Mutations in a minibinder against Gametocyte-specific factor 1

The target is Gametocyte-specific factor 1 from Drosophilinae.

Target sequence: MADLPYGICPYDKNHRVLLMRMPGHIVKCSKNYCGPPLAICKYNATHRVLPEEMDNHLETCADQIKFNSYKISESAKNFRKEPPSCLAKDNEPVKEH

Starting binder: SALWVIMNVLSVLYEAGGDVDEALIFQLADAGEENMGKSAKELKDALEPIIDKIVEKHPNNKRVKGAKRFFDIMFQQMMNQ

Folding the sequences together gives this model.
């Protein structure tokens, strides 16, 4: 039986998570994240990086090779646009209570 | 490898938020984990019934429809290689 691959959560480096479980973990973990907003890699939605680091990340992203080796450009696009972060709260209108 | 495809499918489904039955998404992840390292055909046979159940339960969810289309196209291409 092959060893199960682990990755490090982009929102908390103390979180080692099985790659198969990373998608669900990230959604929950991002709700508590209060750091700078992260952008979502177009080749792998579990890759979350600072927007200014995205170009460098894309040059080294191993999943770019997988993405380009399949003919997926015409029908299977990732539409993930909203960065999960506490900064979204700070961009909302100030609420009076 | 099929791991990348499955991770992206799961990501789309989880980002659909509370509109998608999370228990079914857990079943999909469990099946992916149990069958990791097997052939693309074996993975498709294990995952497709669960994805189809999600589609039947959420027929009007655009993210679910997108995830199903991506799954079908990618596994078809992997099995054709």
């Amino acid at each position: 039986m092959a060893d199960l691959p682990y990755g490090i959560c982009p929102y908390d480096k103390n979180h080692r998570v099985l790659l198969m479980r990373m998608p669900g973990h990230i959604v929950k973990c991002s709700k508590n994240y209060c750091g700078p907003p992260l952008a979502i890699c177009k080749y792998n939605a579990t890759h979350r990086v600072l927007p200014e680091e995205m170009d460098n990340h894309l040059e080294t992203c191993a999943d770019q090779i997988k993405f380009n080796s399949y003919k997926i450009s015409e029908s299977a696009k990732n539409f993930r646009k909203e960065p999960p972060s506490c900064l979204a709260k700070d961009n909302e209108p100030v609420k009076e209570h | 490898s099929a791991l990348w495809v499955i991770m992206n499918v799961l990501s789309v489904l989880y980002e659909a938020g509370g509109d998608v039955d999370e228990a079914l998404i857990f079943q999909l992840a469990d099946a992916g984990e149990e069958n990791m390292g097997k052939s693309a055909k074996e993975l498709k046979d294990a995952l497709e019934p669960i994805i189809d159940k999600i589609v039947e339960k959420h027929p009007n969810n655009k993210r679910v429809k997108g995830a199903k289309r991506f799954f079908d196209i990618m596994f078809q291409q992997m099995m054709n290689q």

All structures and binding effects here come from computation, not from measurement.

Trial 1 makes D30H + E33A in the starting design, the first parent, and the result is a predicted loss. In the parent, Asp30 and Glu33 on binder helix 2 both form salt bridges with target Arg21, and Glu33 also lies against target Leu4. The variant cannot be placed on the target with confidence. Removing both of the arginine's acidic partners is a plausible cause, though the two mutations are not separated here.

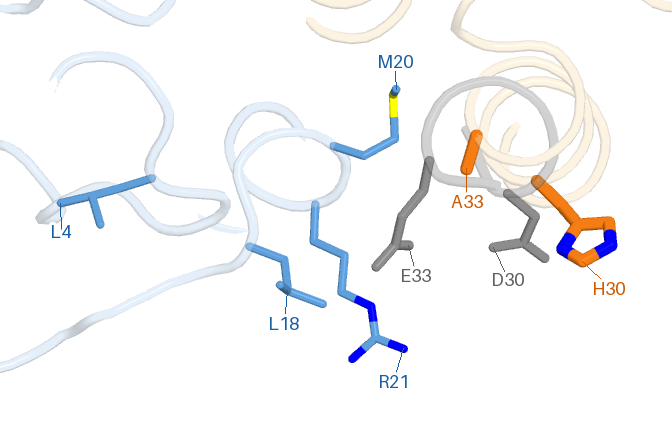
D30H + E33A near target Leu4, Leu18, Met20 and Arg21, with old side chains in gray, new ones in orange and target residues in blue. Dashes in these pictures mark polar contacts in a single prediction; the discussion ignores those that don't recur across predictions.

Trial 2, E22W + I73H, is predicted to bind worse than the parent. Glu22 on binder helix 2 only grazes target Lys28, and Ile73 on helix 4 is just within reach of target Ser75. With a bulky indole at one site and a polar ring at the other, no reliable complex emerges. Such faint original contacts do not explain the loss.

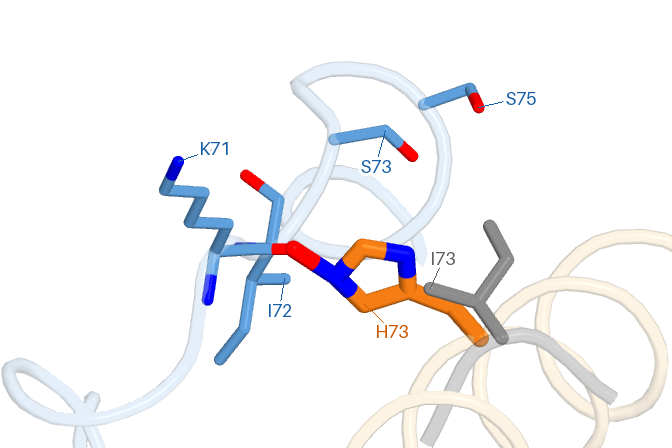
I73H beside target Lys71, Ile72, Ser73 and Ser75.

Trial 3 tests E33N alone, which is predicted to weaken binding. Binder Glu33 touches target Leu4 and pairs with Arg21, whereas the Asn33 variant has no well-defined binding mode. Asparagine offers neither a charge for the arginine nor much nonpolar surface for the leucine, which may leave it with little to contribute. The starting design remains the parent.

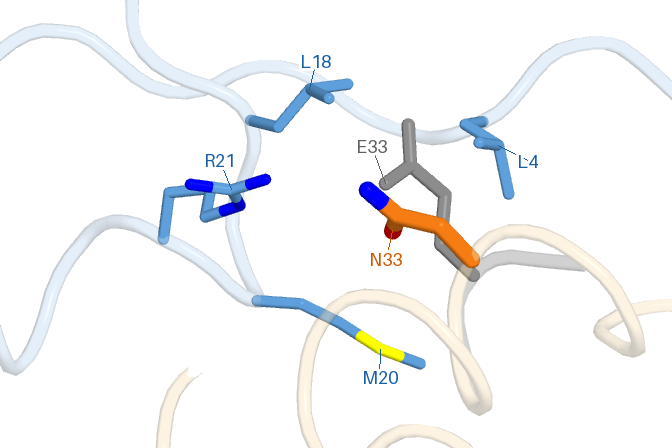
E33N with target Leu4, Leu18, Met20 and Arg21.

Trial 4 puts M74F + Q77M into binder helix 4, and the design is less likely to bind, by the model. The parent's Met74 rests on target Tyr70, while its Gln77 lies against target Lys71 and hydrogen bonds to that residue's backbone. The variant's placement is uncertain. Methionine cannot reproduce the amide's hydrogen bonding, and a rigid phenyl ring may fit poorly where a flexible chain sat, so either mutation could be responsible.

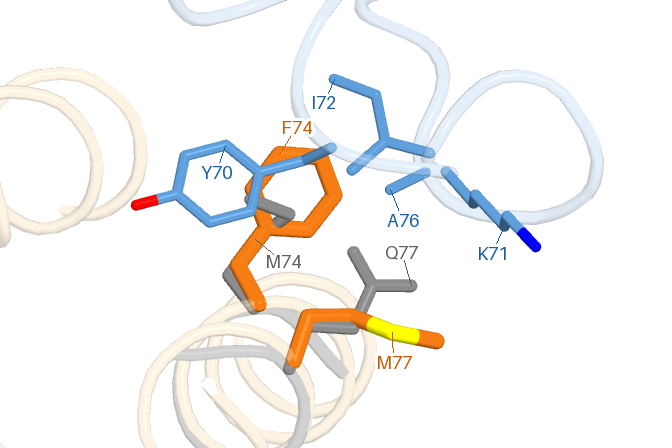
M74F + Q77M laid onto the parent's pose, with target Tyr70, Lys71, Ile72 and Ala76.

Trial 5, L3I + M7Q on binder helix 1, gives a predicted gain. Leu3 contacts target Pro5 and Leu19, and its replacement Ile3 contacts Leu19 and Met20. Gln7 keeps the methionine's packing against target Leu19 and Thr46, reaches Pro23, and adds hydrogen bonds to the Leu19 backbone and to Asn44. Elsewhere, binder Asn8 gains a hydrogen bond to the backbone of target Tyr43, and binder Glu33 and Met36 meet target Met20. Glutamine is about as long as methionine, so it plausibly fills the same space while satisfying polar groups there. Both mutations are carried forward in the new parent.

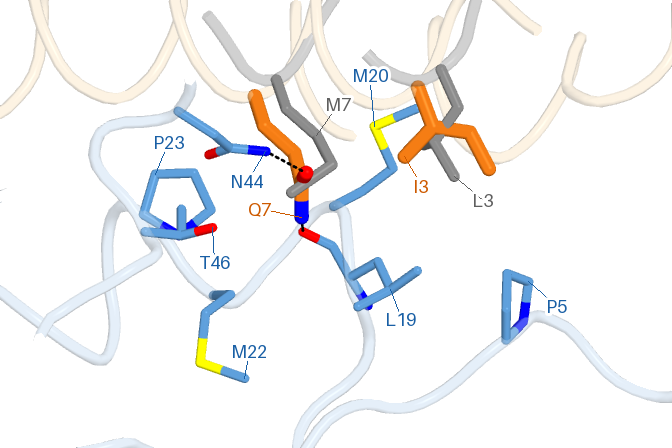
L3I + M7Q among target Pro5, Leu19, Met20, Pro23, Asn44 and Thr46.

Trial 6 makes the reversion Q7M, and the predicted loss is large. Methionine cannot make the hydrogen bonds that binder Gln7 forms with the target's Leu19 backbone and Asn44, and the model no longer settles on a pose. Since Ile3 is still present, this isolates position 7: the glutamine matters, probably through its amide, and L3I alone does not account for the previous gain. Gln7 stays.

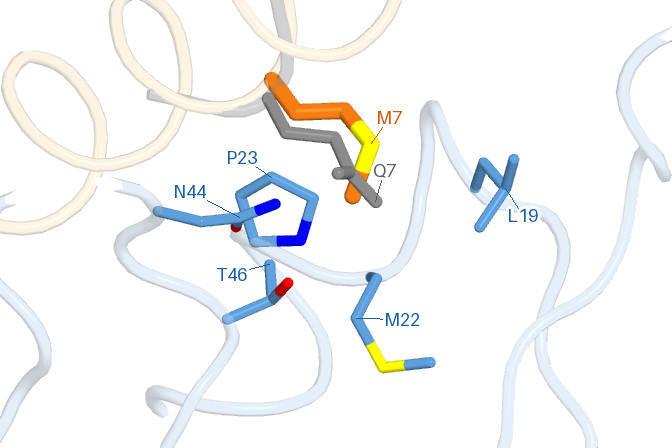
Q7M with target Leu19, Met22, Pro23, Asn44 and Thr46.

Trial 7 introduces N8Q, also on helix 1, and is predicted to strengthen binding greatly. Binder Asn8 lies against target Asn44 and hydrogen bonds to the backbones of Tyr43 and Ala45. Gln8, one methylene longer, keeps the Asn44 packing and the Ala45 bond but trades the Tyr43 bond for one to Asn44. Binder Trp4 now bonds to the Tyr43 backbone and touches Asn44, and binder Phe70 meets target Tyr70. In exchange, binder Gln7 gives up its bond to Asn44, and binder Val12 leaves target Phe79 and Arg80. The extra reach seems to allow a better arrangement of hydrogen bonds along this target loop. This variant becomes the parent.

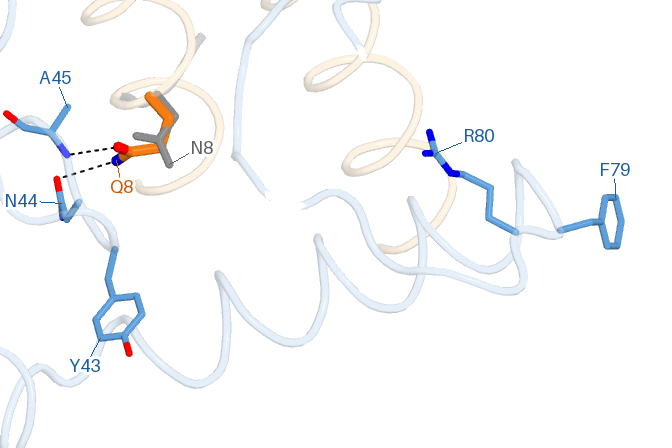
N8Q with target Tyr43, Asn44, Ala45, Phe79 and Arg80.

Trial 8 changes the same position with Q8W, leaving the design far less likely to bind, by the model. The glutamine's bonds to target Asn44 and Ala45 disappear, and Trp8 leans on target Arg80 as the binder shifts. Binder Trp4 moves from target Tyr43 and Asn44 to Tyr70, which binder Phe70 no longer touches. Binder Gln7 regains its Asn44 bond and Met74 reaches target Ile72, but these evidently do not compensate. The indole is probably too large to take the amide's place against the loop.

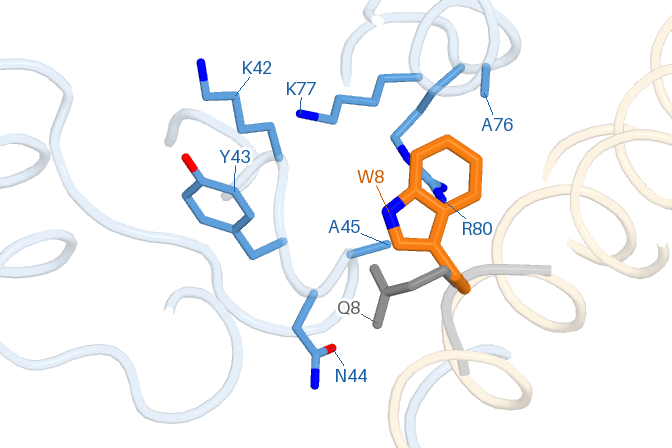
Q8W with target Tyr43, Asn44, Ala45 and Arg80 among the surrounding residues.

Trial 9, D30V + E33L on helix 2 of the Gln8 parent, is predicted to bind much worse. Both binder acids form salt bridges with target Arg21, and Glu33 also contacts target Met20. With two aliphatic side chains in their place, the model finds no trustworthy pose. As in trial 1, the result suggests that Arg21 needs at least one acidic partner.

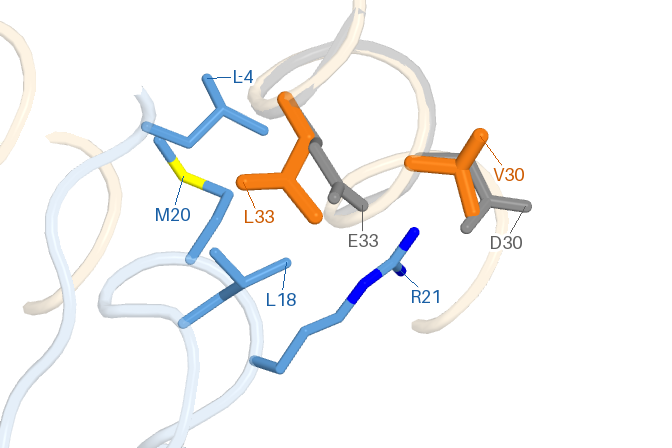
D30V + E33L laid onto the parent's pose, with target Leu4, Leu18, Met20 and Arg21.

Trial 10 makes E33D, and the design is more likely to bind, by the model. Binder Asp33 retains the salt bridge to target Arg21 and the contact with Met20, and it adds a contact with Leu4. The shorter side chain may sit more snugly against this partly hydrophobic patch while carrying the same charge. Asp33 passes into the parent.

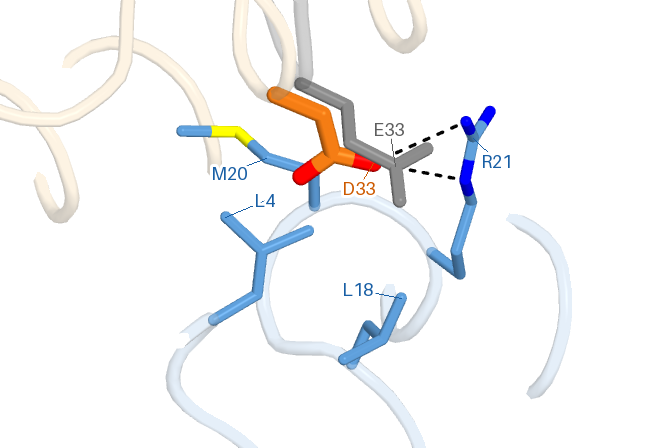
E33D beside target Leu4, Leu18, Met20 and Arg21.

Trial 11 combines Q7L + R69Q, for a large predicted loss. On binder helix 1, Leu7 packs against target Leu19, Met20 and Pro23, but lacks the glutamine's bond to the Leu19 backbone and its contact with Thr46. On helix 4, the salt bridge from Arg69 to target Glu74 gives way to a glancing contact between Gln69 and target Ser75. Binder Val12 and Phe70 pick up target Phe79, while binder Ile3 and Ile73 lose target Leu19 and Lys77, respectively. Each mutation removes a polar interaction, so the cost cannot be assigned to one, although it agrees with trial 6 that nonpolar packing may not be enough at position 7.

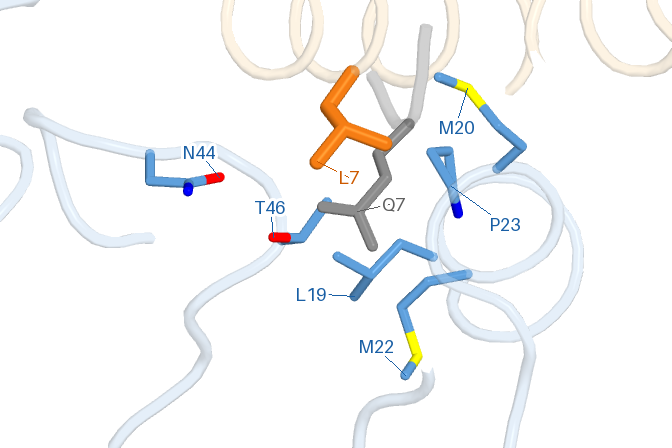
Q7L among target Leu19, Met20, Met22, Pro23, Asn44 and Thr46.

Trial 12, D33L + F70W, is predicted to weaken binding sharply. Binder Leu33 lies against target Leu18, Met20 and Arg21, without the aspartate's salt bridge or its Leu4 contact. On helix 4, Trp70 contacts target Ile72, Ala76 and Phe79 instead of Tyr70. The binder moves: its Ile73 loses target Tyr70 and Lys77, and its Gln77 swaps a hydrogen bond with target Ser69 for one with the Lys71 backbone. Binder Trp4 and Phe26 gain target Tyr70 and Arg21, respectively. The larger ring may be displacing helix 4, but the leucine could also contribute.

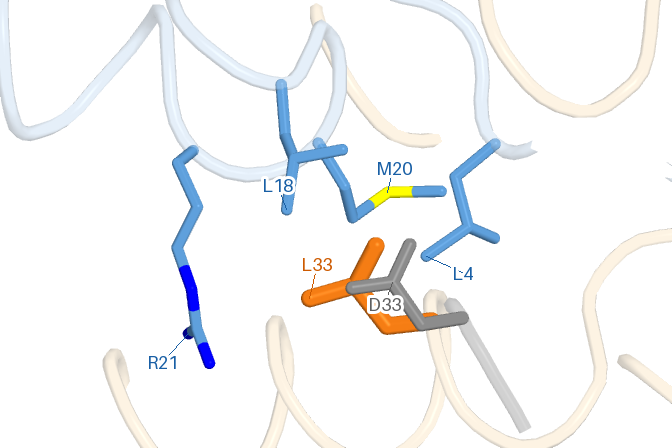
D33L with target Leu4, Leu18, Met20 and Arg21.

Trial 13 tests F70M by itself, and this too is a large predicted loss. Where binder Phe70 meets target Tyr70, Met70 only skims target Ala76. In the altered pose, binder Trp4 and Val5 take up target Tyr70 and binder Met74 reaches Ile72. Binder Ile73 again loses target Tyr70 and Lys77, and binder Met36 loses target Met20. The phenyl ring appears to hold helix 4 against the tyrosine in a way that a flexible chain cannot. The parent keeps Phe70.

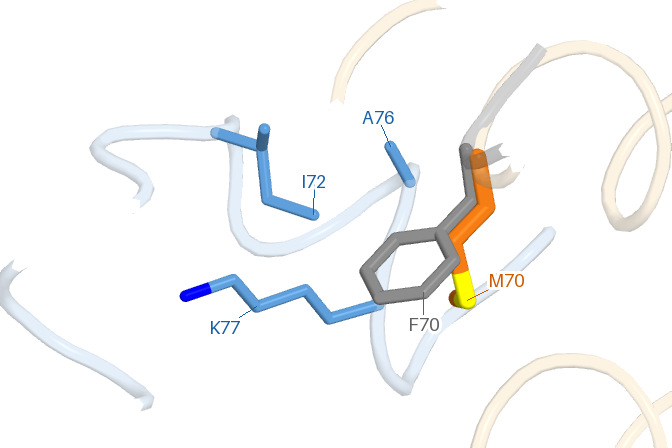
F70M with the parent laid onto the variant's pose, near target Ile72, Ala76 and Lys77.

Trial 14 places S1Q at the binder's N-terminus, and the variant is predicted to bind worse. Ser1 makes marginal contact with target Lys66, and Gln1 is similarly peripheral, brushing Lys66 and Ser69. The contacts offer no clear reason for the difference, and the parent is unchanged.

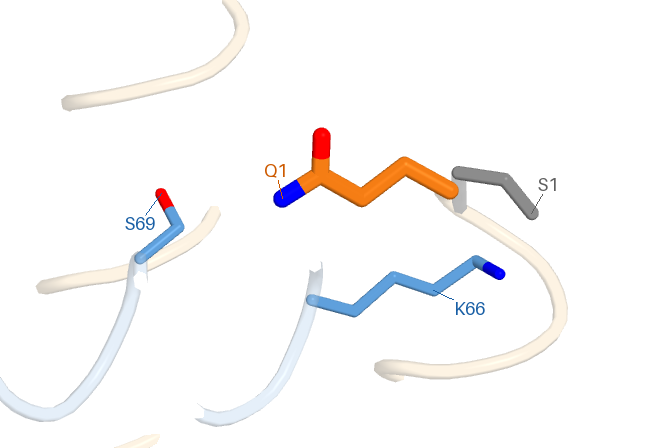
S1Q near target Lys66 and Ser69.

Trial 15 pairs L10Q + D33I and is predicted to bind better. On binder helix 1, Leu10 packs against target Met20 and Pro23, whereas Gln10 keeps the Pro23 contact and hydrogen bonds to the Met20 backbone. On helix 2, Ile33 gives up the salt bridge and the contact with target Leu4, and lies against Met20 and Arg21. Binder Ile3 trades target Met20 for Pro5, Gln7 gains target Pro23, and Tyr14 gains target Val27. Binder Asp30 still pairs with Arg21, which may be why the second acid can be spared. The new backbone bond is an attractive explanation, but neither mutation is tested alone. Both are carried forward.

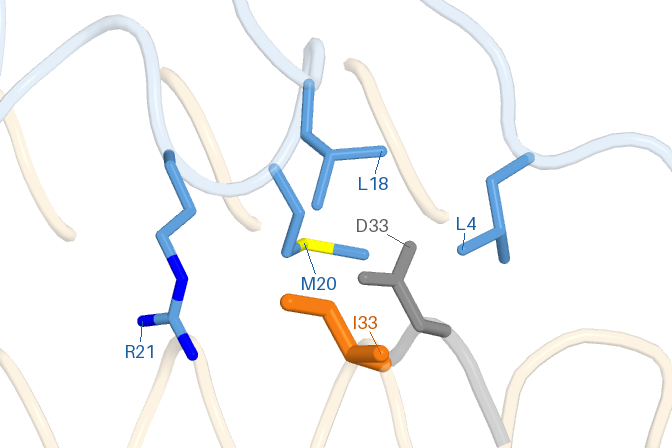
D33I beside target Leu4, Leu18, Met20 and Arg21.

Trial 16 makes Q8N + F26D in this new parent, and a predicted loss follows. Binder Asn8 lacks the glutamine's hydrogen bonds to target Asn44 and Ala45 and makes only light contact with that loop. On helix 2, Phe26 rests against target Arg21, while Asp26 hardly reaches it and forms no salt bridge despite its charge. Binder Ile3 also loses target Leu19, and Gln7 loses target Thr46. Shortening position 8 is a likely contributor given trial 7, though the missing ring may matter too.

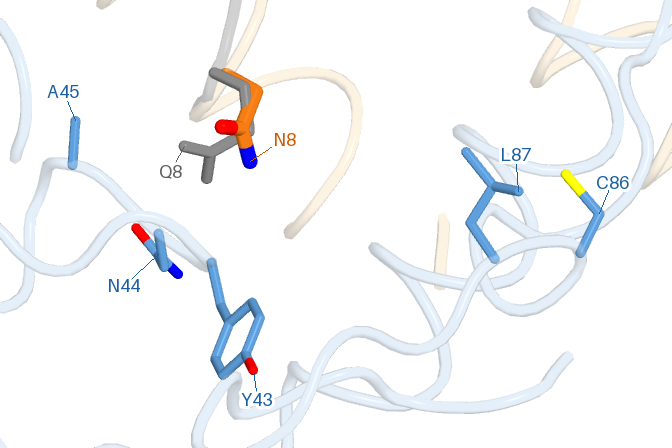
Q8N with target Tyr43, Asn44, Ala45, Cys86 and Leu87.

Trial 17, Y14M + E15W on binder helix 1, makes the design much less likely to bind, by the model. Tyr14 covers target Pro23, Gly24 and Val27, while Met14 contacts Pro23, Ile26, Ala45 and Thr46. Binder Glu15 sits at the fringe of target Ile40 and Arg48, whereas Trp15 packs against Ile40, Cys41, Lys42 and Ala45 and hydrogen bonds to the Cys41 backbone. The binder shifts, bringing its Ser11 onto target Asn44 and Ala45. Its Ile3 loses target Pro5 and Leu19, and its Trp4 loses the bond to target Tyr43 while gaining Tyr70. The new local contacts seem to come at the expense of those at the start of the helix, and the mutations are not kept.

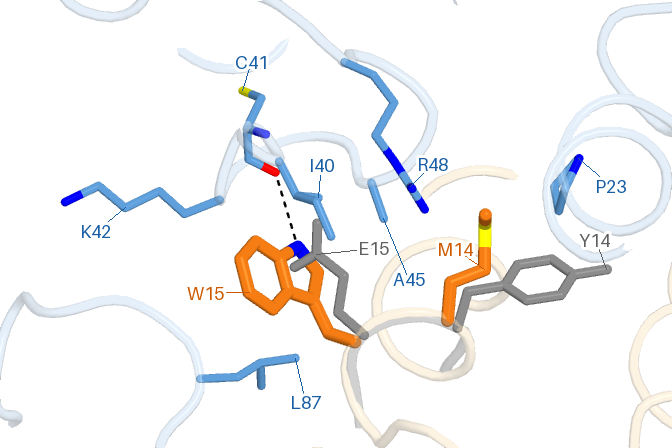
Y14M + E15W with the parent laid onto the variant's pose, near target Pro23, Ile40, Cys41, Lys42, Ala45 and Arg48.

The best design overall is that of trial 15, which differs from the start by L3I + M7Q + N8Q + L10Q + E33I. It is predicted to bind far better than the starting design, and its interface is modelled with confidence.

Final binder: SAIWVIQQVQSVLYEAGGDVDEALIFQLADAGIENMGKSAKELKDALEPIIDKIVEKHPNNKRVKGAKRFFDIMFQQMMNQ

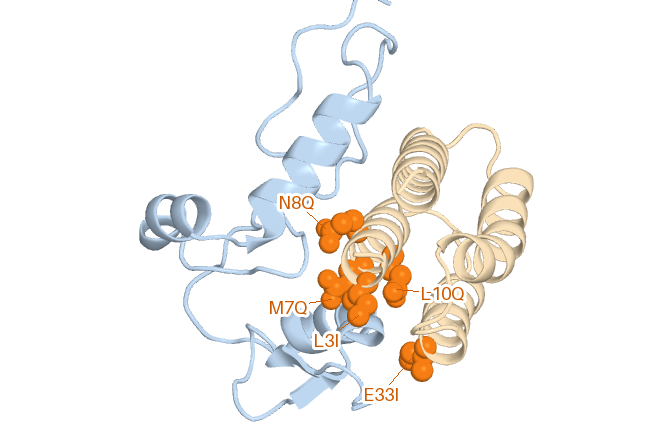
The final complex, with the target in pale blue, the binder in pale orange and the side chains that differ from the start as orange spheres.

Against this target, the predictions favor a binder whose helix 1 combines packing with hydrogen bonds to the target backbone. Glutamines at binder positions 7, 8 and 10 reach the backbones of target Leu19, Ala45 and Met20, respectively, and binder Trp4 reaches that of Tyr43. Single mutations support glutamine over methionine at position 7, and over asparagine or tryptophan at position 8, while the case for Gln10 rests on a paired change. Around these, binder Ile3, Ile6, Tyr14 and the loop residue Met36 cover the nonpolar surface formed by target Leu4, Pro5, Leu19, Met20, Pro23 and Val27.

On helix 2, the predictions favor keeping an acid for target Arg21, supplied by binder Asp30, with Phe26 packed alongside. Position 33 is more adaptable: aspartate is preferred to glutamate, and isoleucine is accepted together with Gln10, but asparagine is disfavored. On helix 4, they favor Phe70 against target Tyr70, supported by binder Ile73 and Met74, with Gln77 hydrogen bonding to target Ser69 and Ser73. They argue against removing both acids near Arg21, replacing the interface glutamines with hydrophobic residues, and making substitutions that gain local contacts while moving the binder off those it already has.